The starting design is an antibody Fv modelled against a bacteriophage protein, with heavy CDR-H2 resting on a target helix and CDR-H3 and the light chain meeting a nearby loop and strands. All structures and effects on binding here come from computation, not measurement.

Target: MRTTKATHAVERLKARSGNPQYAAVAMPGGLFYLVDRSGGTAEKRCEPLPLDEFVKFVDEFGPKKPRKVSKLDLAFEAQINKRKG

Starting design: VH: QVQLVQSGAEVKKPGASVKVSCKASGYDFLDYSMHWVRQAPGQGLEWMGRILPLIGIAKYAPRLQDRVTMTRDTSTSTVYMELSSLRSEDTAVYYCARGNASYGMDYWGQGTTVTVSS VL: DVVMTQSPLSLPVTLGQPASISCKSSQSLDSGYGYTYLHWFQQRPGQSPRRLIYKVSNKDSGVPDRFSGSGSGTDFTLKISRVEAEDVGVYYCMQYLYGRVTFGQGTRLEIK

Folding the sequences together gives this model.
């Protein structure tokens, strides 16, 4: 069964990150994982998670408060440490 | 450079608990999972579980889930693994290893020897 | 749970000769999005494991060209084209597709 909670969490992430290439992917057993397609292929950004854990993960993922600085620093090292957030 | 530094060796009696730490540096602690893998003397690798530091949620191997707890402290970039009700067969080297959902365990700690003996 | 089966479990090899290690999974490791989440690790005597190959065939930095990985679905192979003394150790395959990790039993490579 497809659930709108997973889709809504990803839409919130798209809005706060400015990256429309995030998507939720459903797996057998009611599991979901996050992908980022901005690099031309679907890069998996989390392990498959049950719905409530997936929503929590996605809501914590990516930028939380805008930091006006560090975009260059994050771009330089951020493929590894963008985190954080 | 990525480093995972684990706490020192432990000697424990049956029935006790042990808590092993793994301090991460050189990367964004919240962007990666952390796994725990153990190896009894002369044996293969046994996955114990992993924690997602971003949300503090762990998943455990079914054989161990009643005895293992994984936690993290984001302010110190440290994960912890606690194993309770120790038995002699828990004698092993315990490793932390950084996980990436796409690439598996790319960096490993130095290992922590836990010896359970009467 | 996905069972990972390695063969052989013991592999004595003459220096300079090739070695081949098989890993079979009880379920397909192909994802629905083009990648196969099968990885290989090396553990030298007295050391922590080290990742050699990720996603079937991608070598980690610093892994010699003599190592290669191949396979798909449920059948995977690690090859060493010419075994050197430093290759002594135990080799593990590992899957990480369905949220839990499982390792193969390990293959002990020794020089005879």

Numbering runs sequentially along each chain. Target Glu47 forms a salt bridge with heavy Arg50 and hydrogen bonds with heavy Ser33 and light Tyr96. Heavy Leu54 and Ile55 cover target Phe57, while heavy Ser102 and light Tyr37 meet target Lys44.

## Threonines and an arginine

Does binding get better or worse with heavy Asp28 to Thr, Leu30 to Thr, Ile55 to Thr and Tyr103 to Arg? Worse, the prediction says, and no reliable pose emerges. Of these residues, only Ile55 packs firmly, against target Lys56, Phe57 and Glu60. Smaller, polar threonine may cover that helix poorly, though its effect is not isolated.

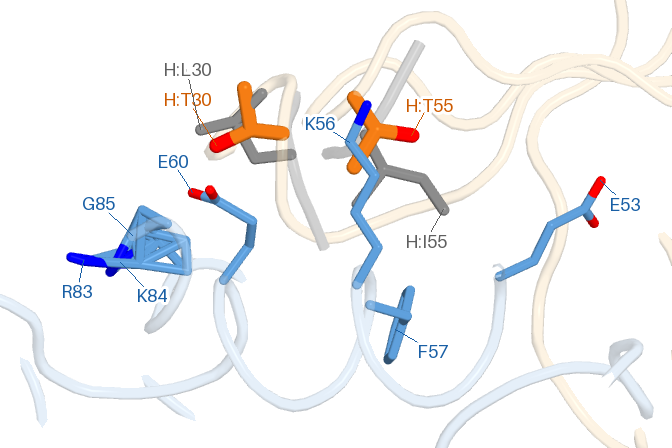
Heavy Ile55 to Thr and Leu30 to Thr on the parent's pose, with old side chains gray, new ones orange, and target residues including Lys56, Phe57 and Glu60 blue. Here and below, any dashes link polar atoms that lie close in one sampled model; the description keeps to bonds found in a majority of the models.

## Heavy 54 and 103

With heavy Leu54 to Val and Tyr103 to Asn, does the binder hold on any differently? Yes, it is predicted to lose hold, and its placement becomes uncertain. Leu54 lies against target Phe57, Glu60 and Phe61, whereas heavy Tyr103 only grazes target Glu43. Valine may be too short for that aromatic patch, but either mutation could be responsible.

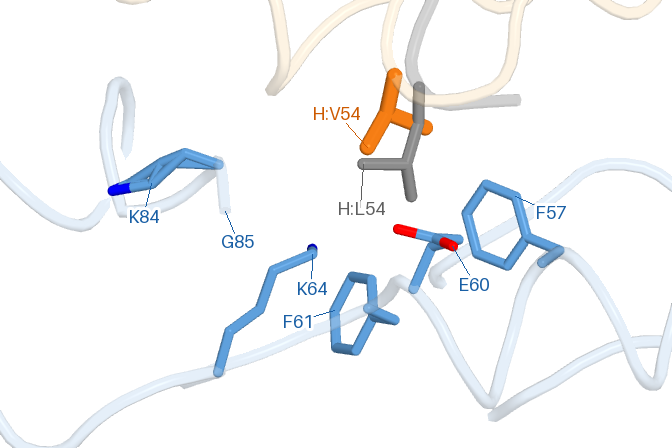
Heavy Leu54 to Val on the parent's pose, with target Phe57, Glu60 and Phe61.

## Heavy 57 and light 99

Would heavy Ile57 to Val and light Gly99 to Tyr make the binder better? Probably, yes, and by a large predicted margin. Valine keeps the contact with target Glu53, and tyrosine reaches target Leu31 where glycine had no stable partner. Heavy Ser102 switches its hydrogen bond to the side chain of target Lys44, and heavy Tyr103 takes over the backbone. The added hydrophobic contact plausibly helps, though the mutations share the credit. This variant becomes the parent sequence.

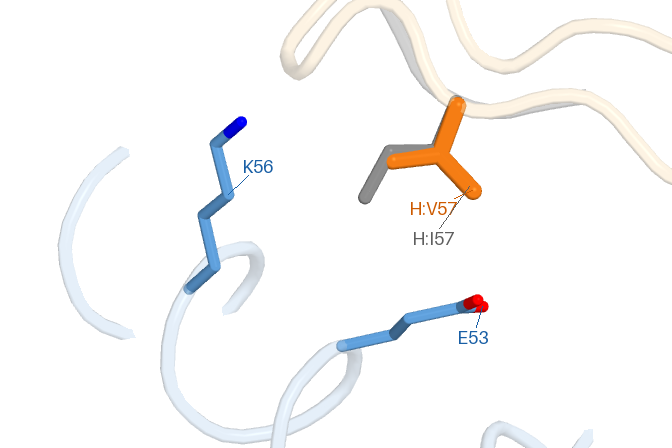
Heavy Ile57 to Val, with target Glu53 and Lys56.

## A ring at heavy 101

Does heavy Ala101 to Phe make a better binder? No, a worse one in the model. Alanine fits against target Lys44, Arg45 and Cys46, while phenylalanine meets Cys46 and Glu47. Heavy Ser102 and Tyr103 lose their hydrogen bonds to target Lys44, suggesting that the ring displaces these particular neighbours.

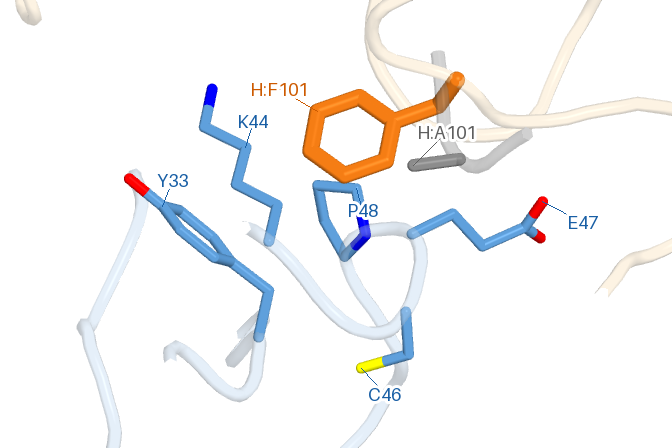
Heavy Ala101 to Phe, with the parent laid onto the new pose, near target Lys44, Cys46 and Glu47.

## Across three loops

Is binding better or worse with heavy Leu52 to Ile, Ala101 to Phe and Ser102 to Gln, plus light Ser31 to Phe? Better, by prediction, and all four enter the parent sequence. Heavy Ile52 keeps target Leu49 and adds Phe57. Heavy Phe101 now spans target Lys44 through Glu47, while heavy Gln102 preserves a hydrogen bond to target Lys44 and reaches Pro48. Light Phe31 covers target Met27 and Pro28, nonpolar surface that serine left unused, and light Tyr37 gains a hydrogen bond to target Lys44. The heavy-chain ring, unfavorable alone, seems to be accommodated in this company.

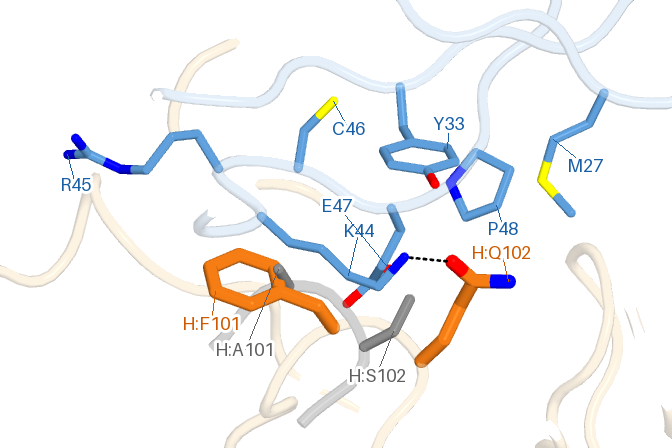
Heavy Ala101 to Phe and Ser102 to Gln, with target Lys44 through Pro48.

## Heavy 99 and light 35

If we swap in heavy Gly99 to Tyr and light Tyr35 to Leu, does the hold change? Yes, the modelled hold weakens. The new tyrosine presses on target Glu47, which glycine only skimmed, and leucine brushes target Met27. The binder shifts, losing the hydrogen bonds from heavy Ile55 to target Lys56 and from light Tyr37 to target Lys44. Crowding near Glu47 is a possible cause.

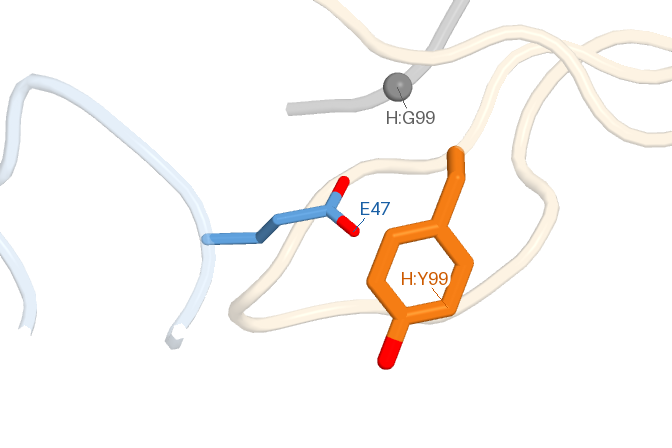
Heavy Gly99 to Tyr, with target Glu47.

## Moving a charge in CDR-L1

Would light Asp30 to Val and Gly32 to Asp improve the binder? Probably not; the prediction leans worse, with some doubt. Light position 30 stays out of contact, while the new aspartate gains a hydrogen bond to target Tyr33. That gain does not explain the result, although stripping water from a carboxylate can be costly.

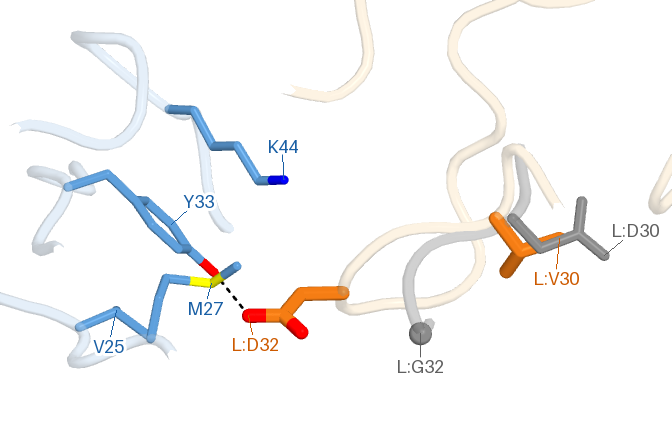
Light Gly32 to Asp and Asp30 to Val, with the parent laid onto the new pose, near target Met27, Tyr33 and Lys44.

## Light 58

Does light Asn58 to Asp make this a better binder? Yes, it is predicted to, and the mutation joins the parent sequence. Neither residue at this CDR-L2 position touches the target consistently, so contacts offer no explanation.

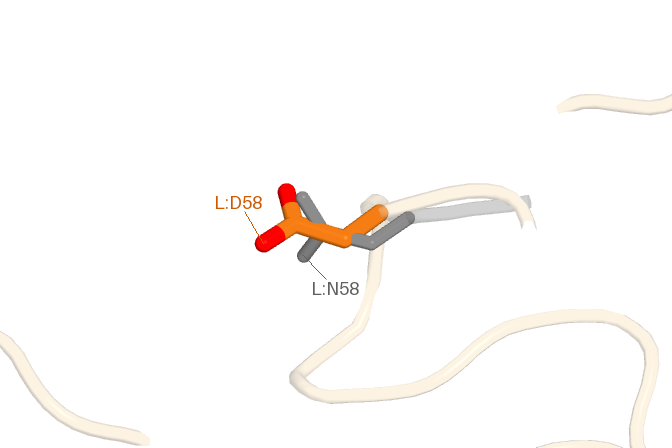
Light Asn58 to Asp, with no target residue close enough to draw.

## Heavy 100

Which way does binding go with heavy Asn100 to Thr? Far worse, as computed. Neither residue has a lasting target contact, yet heavy Ser33 loses its hydrogen bond to target Glu47, and heavy Phe101 and Tyr103 come away from target Lys44. A new salt bridge from heavy Lys59 to target Glu53 does not compensate. Asparagine may support a CDR-H3 shape that branched threonine disturbs.

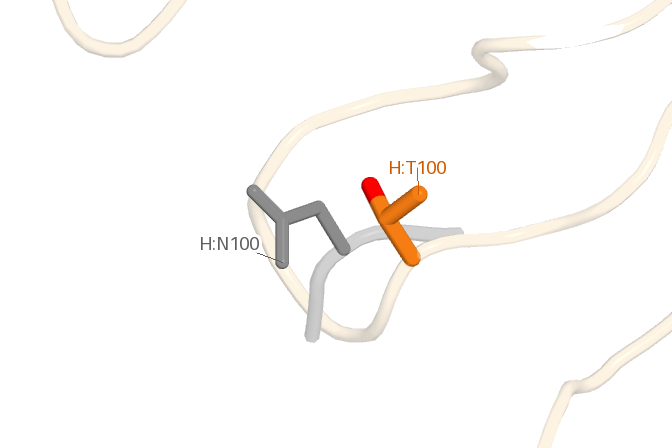
Heavy Asn100 to Thr, with no target residue in drawing range.

## Light 29 and 32

Do light Leu29 to Val and Gly32 to Asp alter the binder's grip? Yes, it is expected to loosen. Neither position engages the target steadily before or after, so the contacts leave this unexplained.

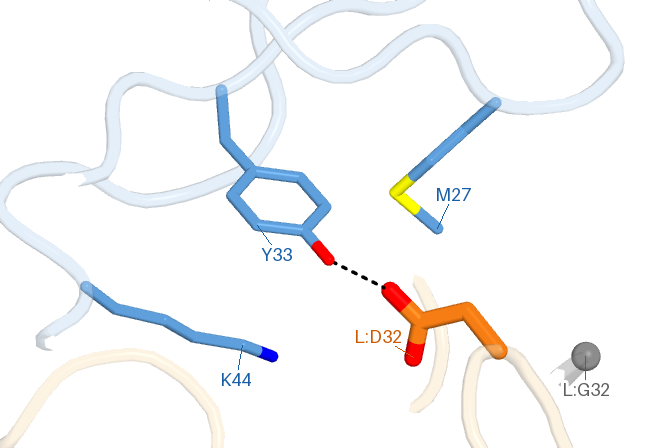
Light Gly32 to Asp, with target Met27, Tyr33 and Lys44.

## Light 32 and 37

Would light Gly32 to Asp with Tyr37 to Leu help? Probably not; the model makes it worse. The aspartate finds no partner, and leucine gives up tyrosine's hydrogen bond and packing with target Lys44. The pose moves, and heavy Ser33 and Gln102 lose their hydrogen bonds too. Removing the hydroxyl-bearing ring likely matters, though the aspartate may contribute.

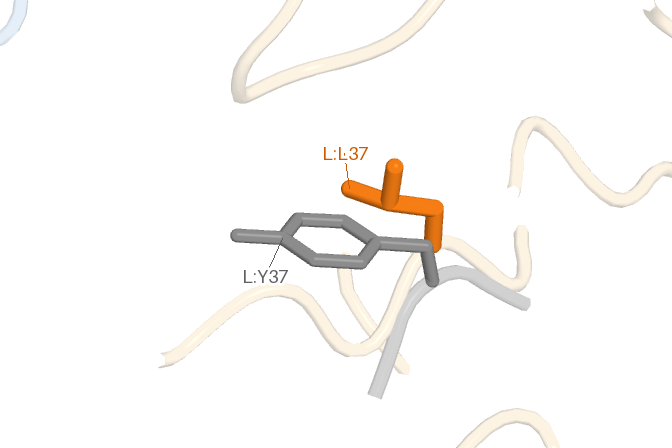
Light Tyr37 to Leu, with the parent laid onto the new pose and no target residue near enough to draw.

## Heavy 99 and light 35 revisited

With light Asp58 in place, do heavy Gly99 to Tyr and light Tyr35 to Leu make a better binder? No, a far worse one by prediction. Tyrosine again leans on target Glu47, leucine grazes target Met27, and the binder shifts. Heavy Phe101 trades target Arg45 and Cys46 for Tyr33, and heavy Ile55 loses its backbone hydrogen bond, again suggesting crowding.

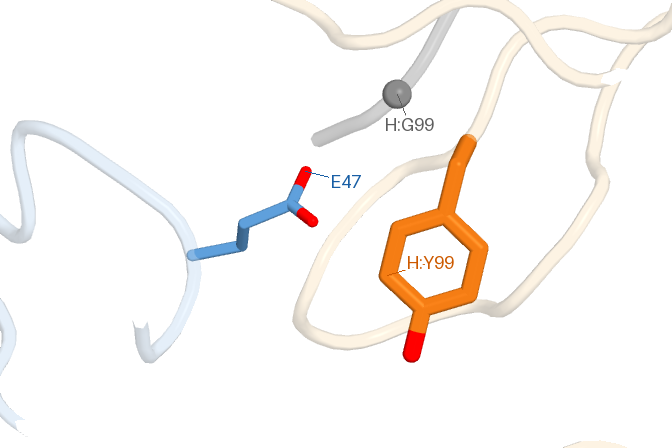
Heavy Gly99 to Tyr beside target Glu47.

## Aromatics and a glutamine

Does binding improve or worsen with heavy Arg50 to Gln, Leu54 to Tyr and Phe101 to Trp, plus light Tyr99 to Phe? It is predicted to worsen greatly, with no dependable pose. Neutral glutamine cannot replace the salt bridge to target Glu47, and larger side chains may not fit against target Phe57 or the Lys44 to Glu47 stretch. The light-chain ring that met target Leu31 also loses its hydroxyl. These effects cannot be separated.

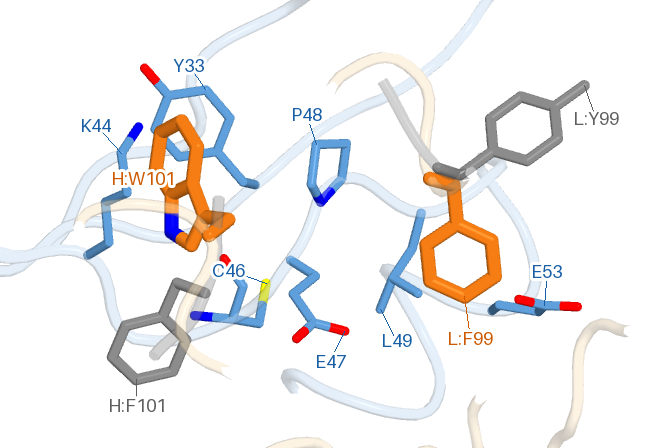
Heavy Phe101 to Trp and light Tyr99 to Phe on the parent's pose, with target Lys44, Cys46 and Glu47.

## Heavy 102 and light 98

If we swap in heavy Gln102 to Glu and light Tyr98 to Asn, is the hold any different? Yes, the computed hold is far weaker. Glutamate turns a hydrogen bond with target Lys44 into a salt bridge, but heavy Tyr103 and light Tyr37 stop packing there. Asparagine only skims target Leu31, where tyrosine covered Met27, Pro28 and Leu31. The lost packing may outweigh the new charge pair.

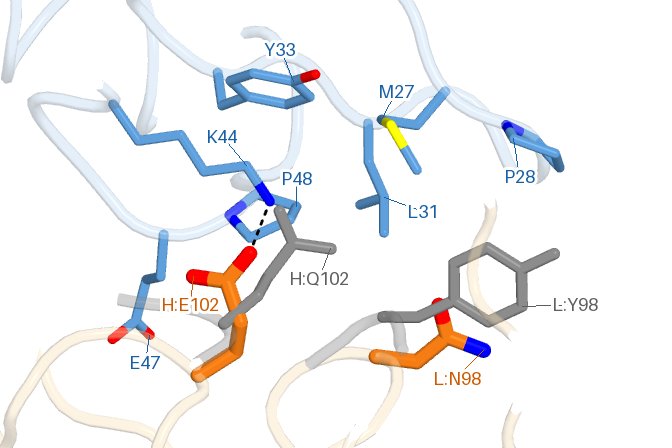
Heavy Gln102 to Glu and light Tyr98 to Asn, with target Met27, Pro28, Leu31 and Lys44.

## Light 34 and 37

Would light Gly34 to Asp and Tyr37 to Val make the binder better? Probably not; it looks worse in the model. Light position 34 stays unengaged, and valine loses tyrosine's hold on target Lys44. Light Tyr35 moves against that lysine, but heavy Ser33 and Gln102 lose their hydrogen bonds. The resemblance to the Tyr37 to Leu variant points to the missing tyrosine.

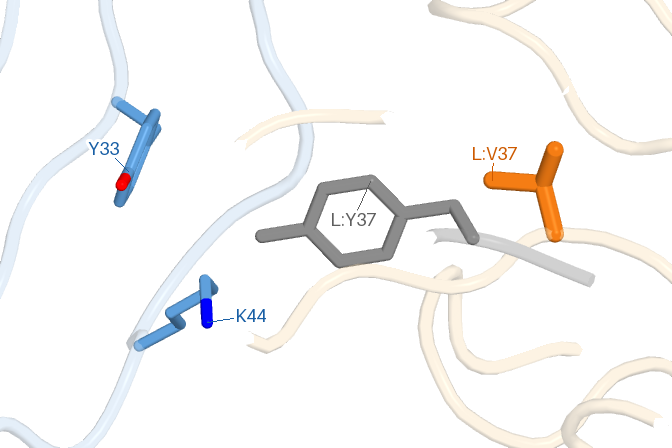
Light Tyr37 to Val, with target Tyr33 and Lys44.

## Light 60

Does light Asp60 to Ser give a better binder? No, a worse one is predicted. The pose shifts, breaking the hydrogen bonds from heavy Ser33 to target Glu47 and from heavy Gln102 to target Lys44. Neither aspartate nor serine holds a target contact here, so the cause is unclear.

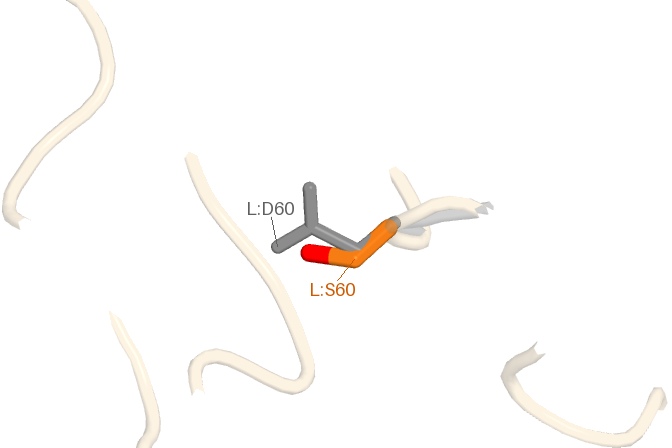
Light Asp60 to Ser, with the parent laid onto the new pose and no target residue in drawing range.

## A charge at heavy 99

Is binding better or worse with heavy Gly99 to Glu? Far worse, according to the prediction. Like glycine, glutamate only brushes target Glu47, but heavy Phe101 loses its packing on target Cys46, as does light Tyr37 on target Lys44. Like charges may repel, though limited room would account for the tyrosine variants as well.

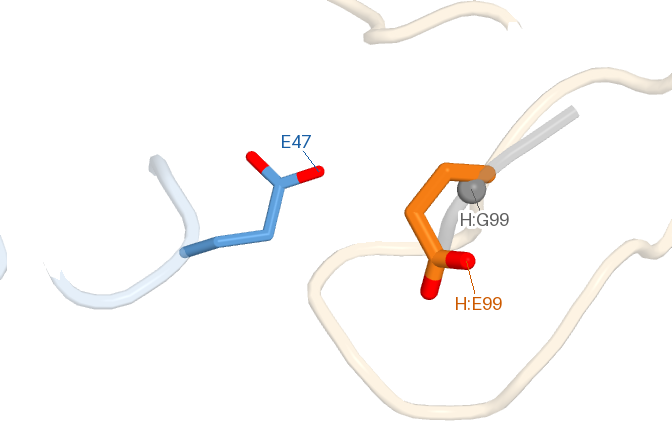
Heavy Gly99 to Glu, with target Glu47.

## What this target wants

The best design, predicted to bind far better than the start, carries heavy Leu52 to Ile, Ile57 to Val, Ala101 to Phe and Ser102 to Gln, with light Ser31 to Phe, Asn58 to Asp and Gly99 to Tyr.

Final design: VH: QVQLVQSGAEVKKPGASVKVSCKASGYDFLDYSMHWVRQAPGQGLEWMGRIIPLIGVAKYAPRLQDRVTMTRDTSTSTVYMELSSLRSEDTAVYYCARGNFQYGMDYWGQGTTVTVSS VL: DVVMTQSPLSLPVTLGQPASISCKSSQSLDFGYGYTYLHWFQQRPGQSPRRLIYKVSDKDSGVPDRFSGSGSGTDFTLKISRVEAEDVGVYYCMQYLYYRVTFGQGTRLEIK

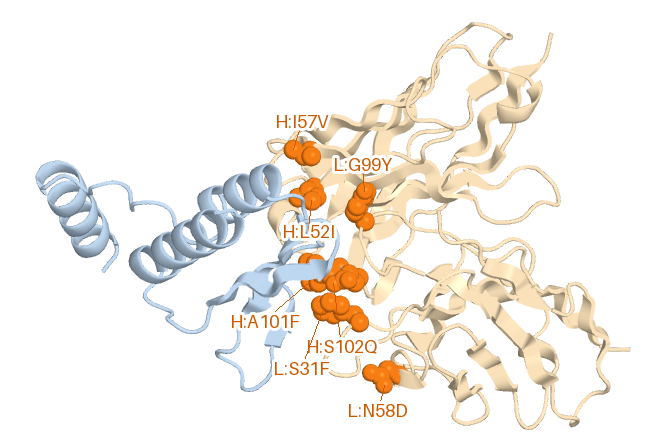
The final complex, with the target pale blue, the binder pale orange and side chains that differ from the start as orange spheres.

The predictions favor a polar centre flanked by hydrophobic packing. Target Glu47 takes a positive charge from heavy Arg50 and hydroxyls from heavy Ser33 and light Tyr96. Target Lys44 takes hydrogen bonds from heavy Gln102 and light Tyr37, with the rings of heavy Phe101 and Tyr103 alongside. On one flank, aliphatic heavy Ile52, Leu54 and Ile55 cover target Phe57. On the other, aromatic light Phe31, Tyr98 and Tyr99 cover target Met27, Pro28 and Leu31.

The predictions also favor keeping heavy Gly99 and Asn100 and light Asp58 and Asp60, despite their scant contact. They argue against bulk at heavy 99, aliphatic replacements for light Tyr37, aspartate at light 32, and giving up broad packing for an extra salt bridge, although much of that evidence comes from combined mutations.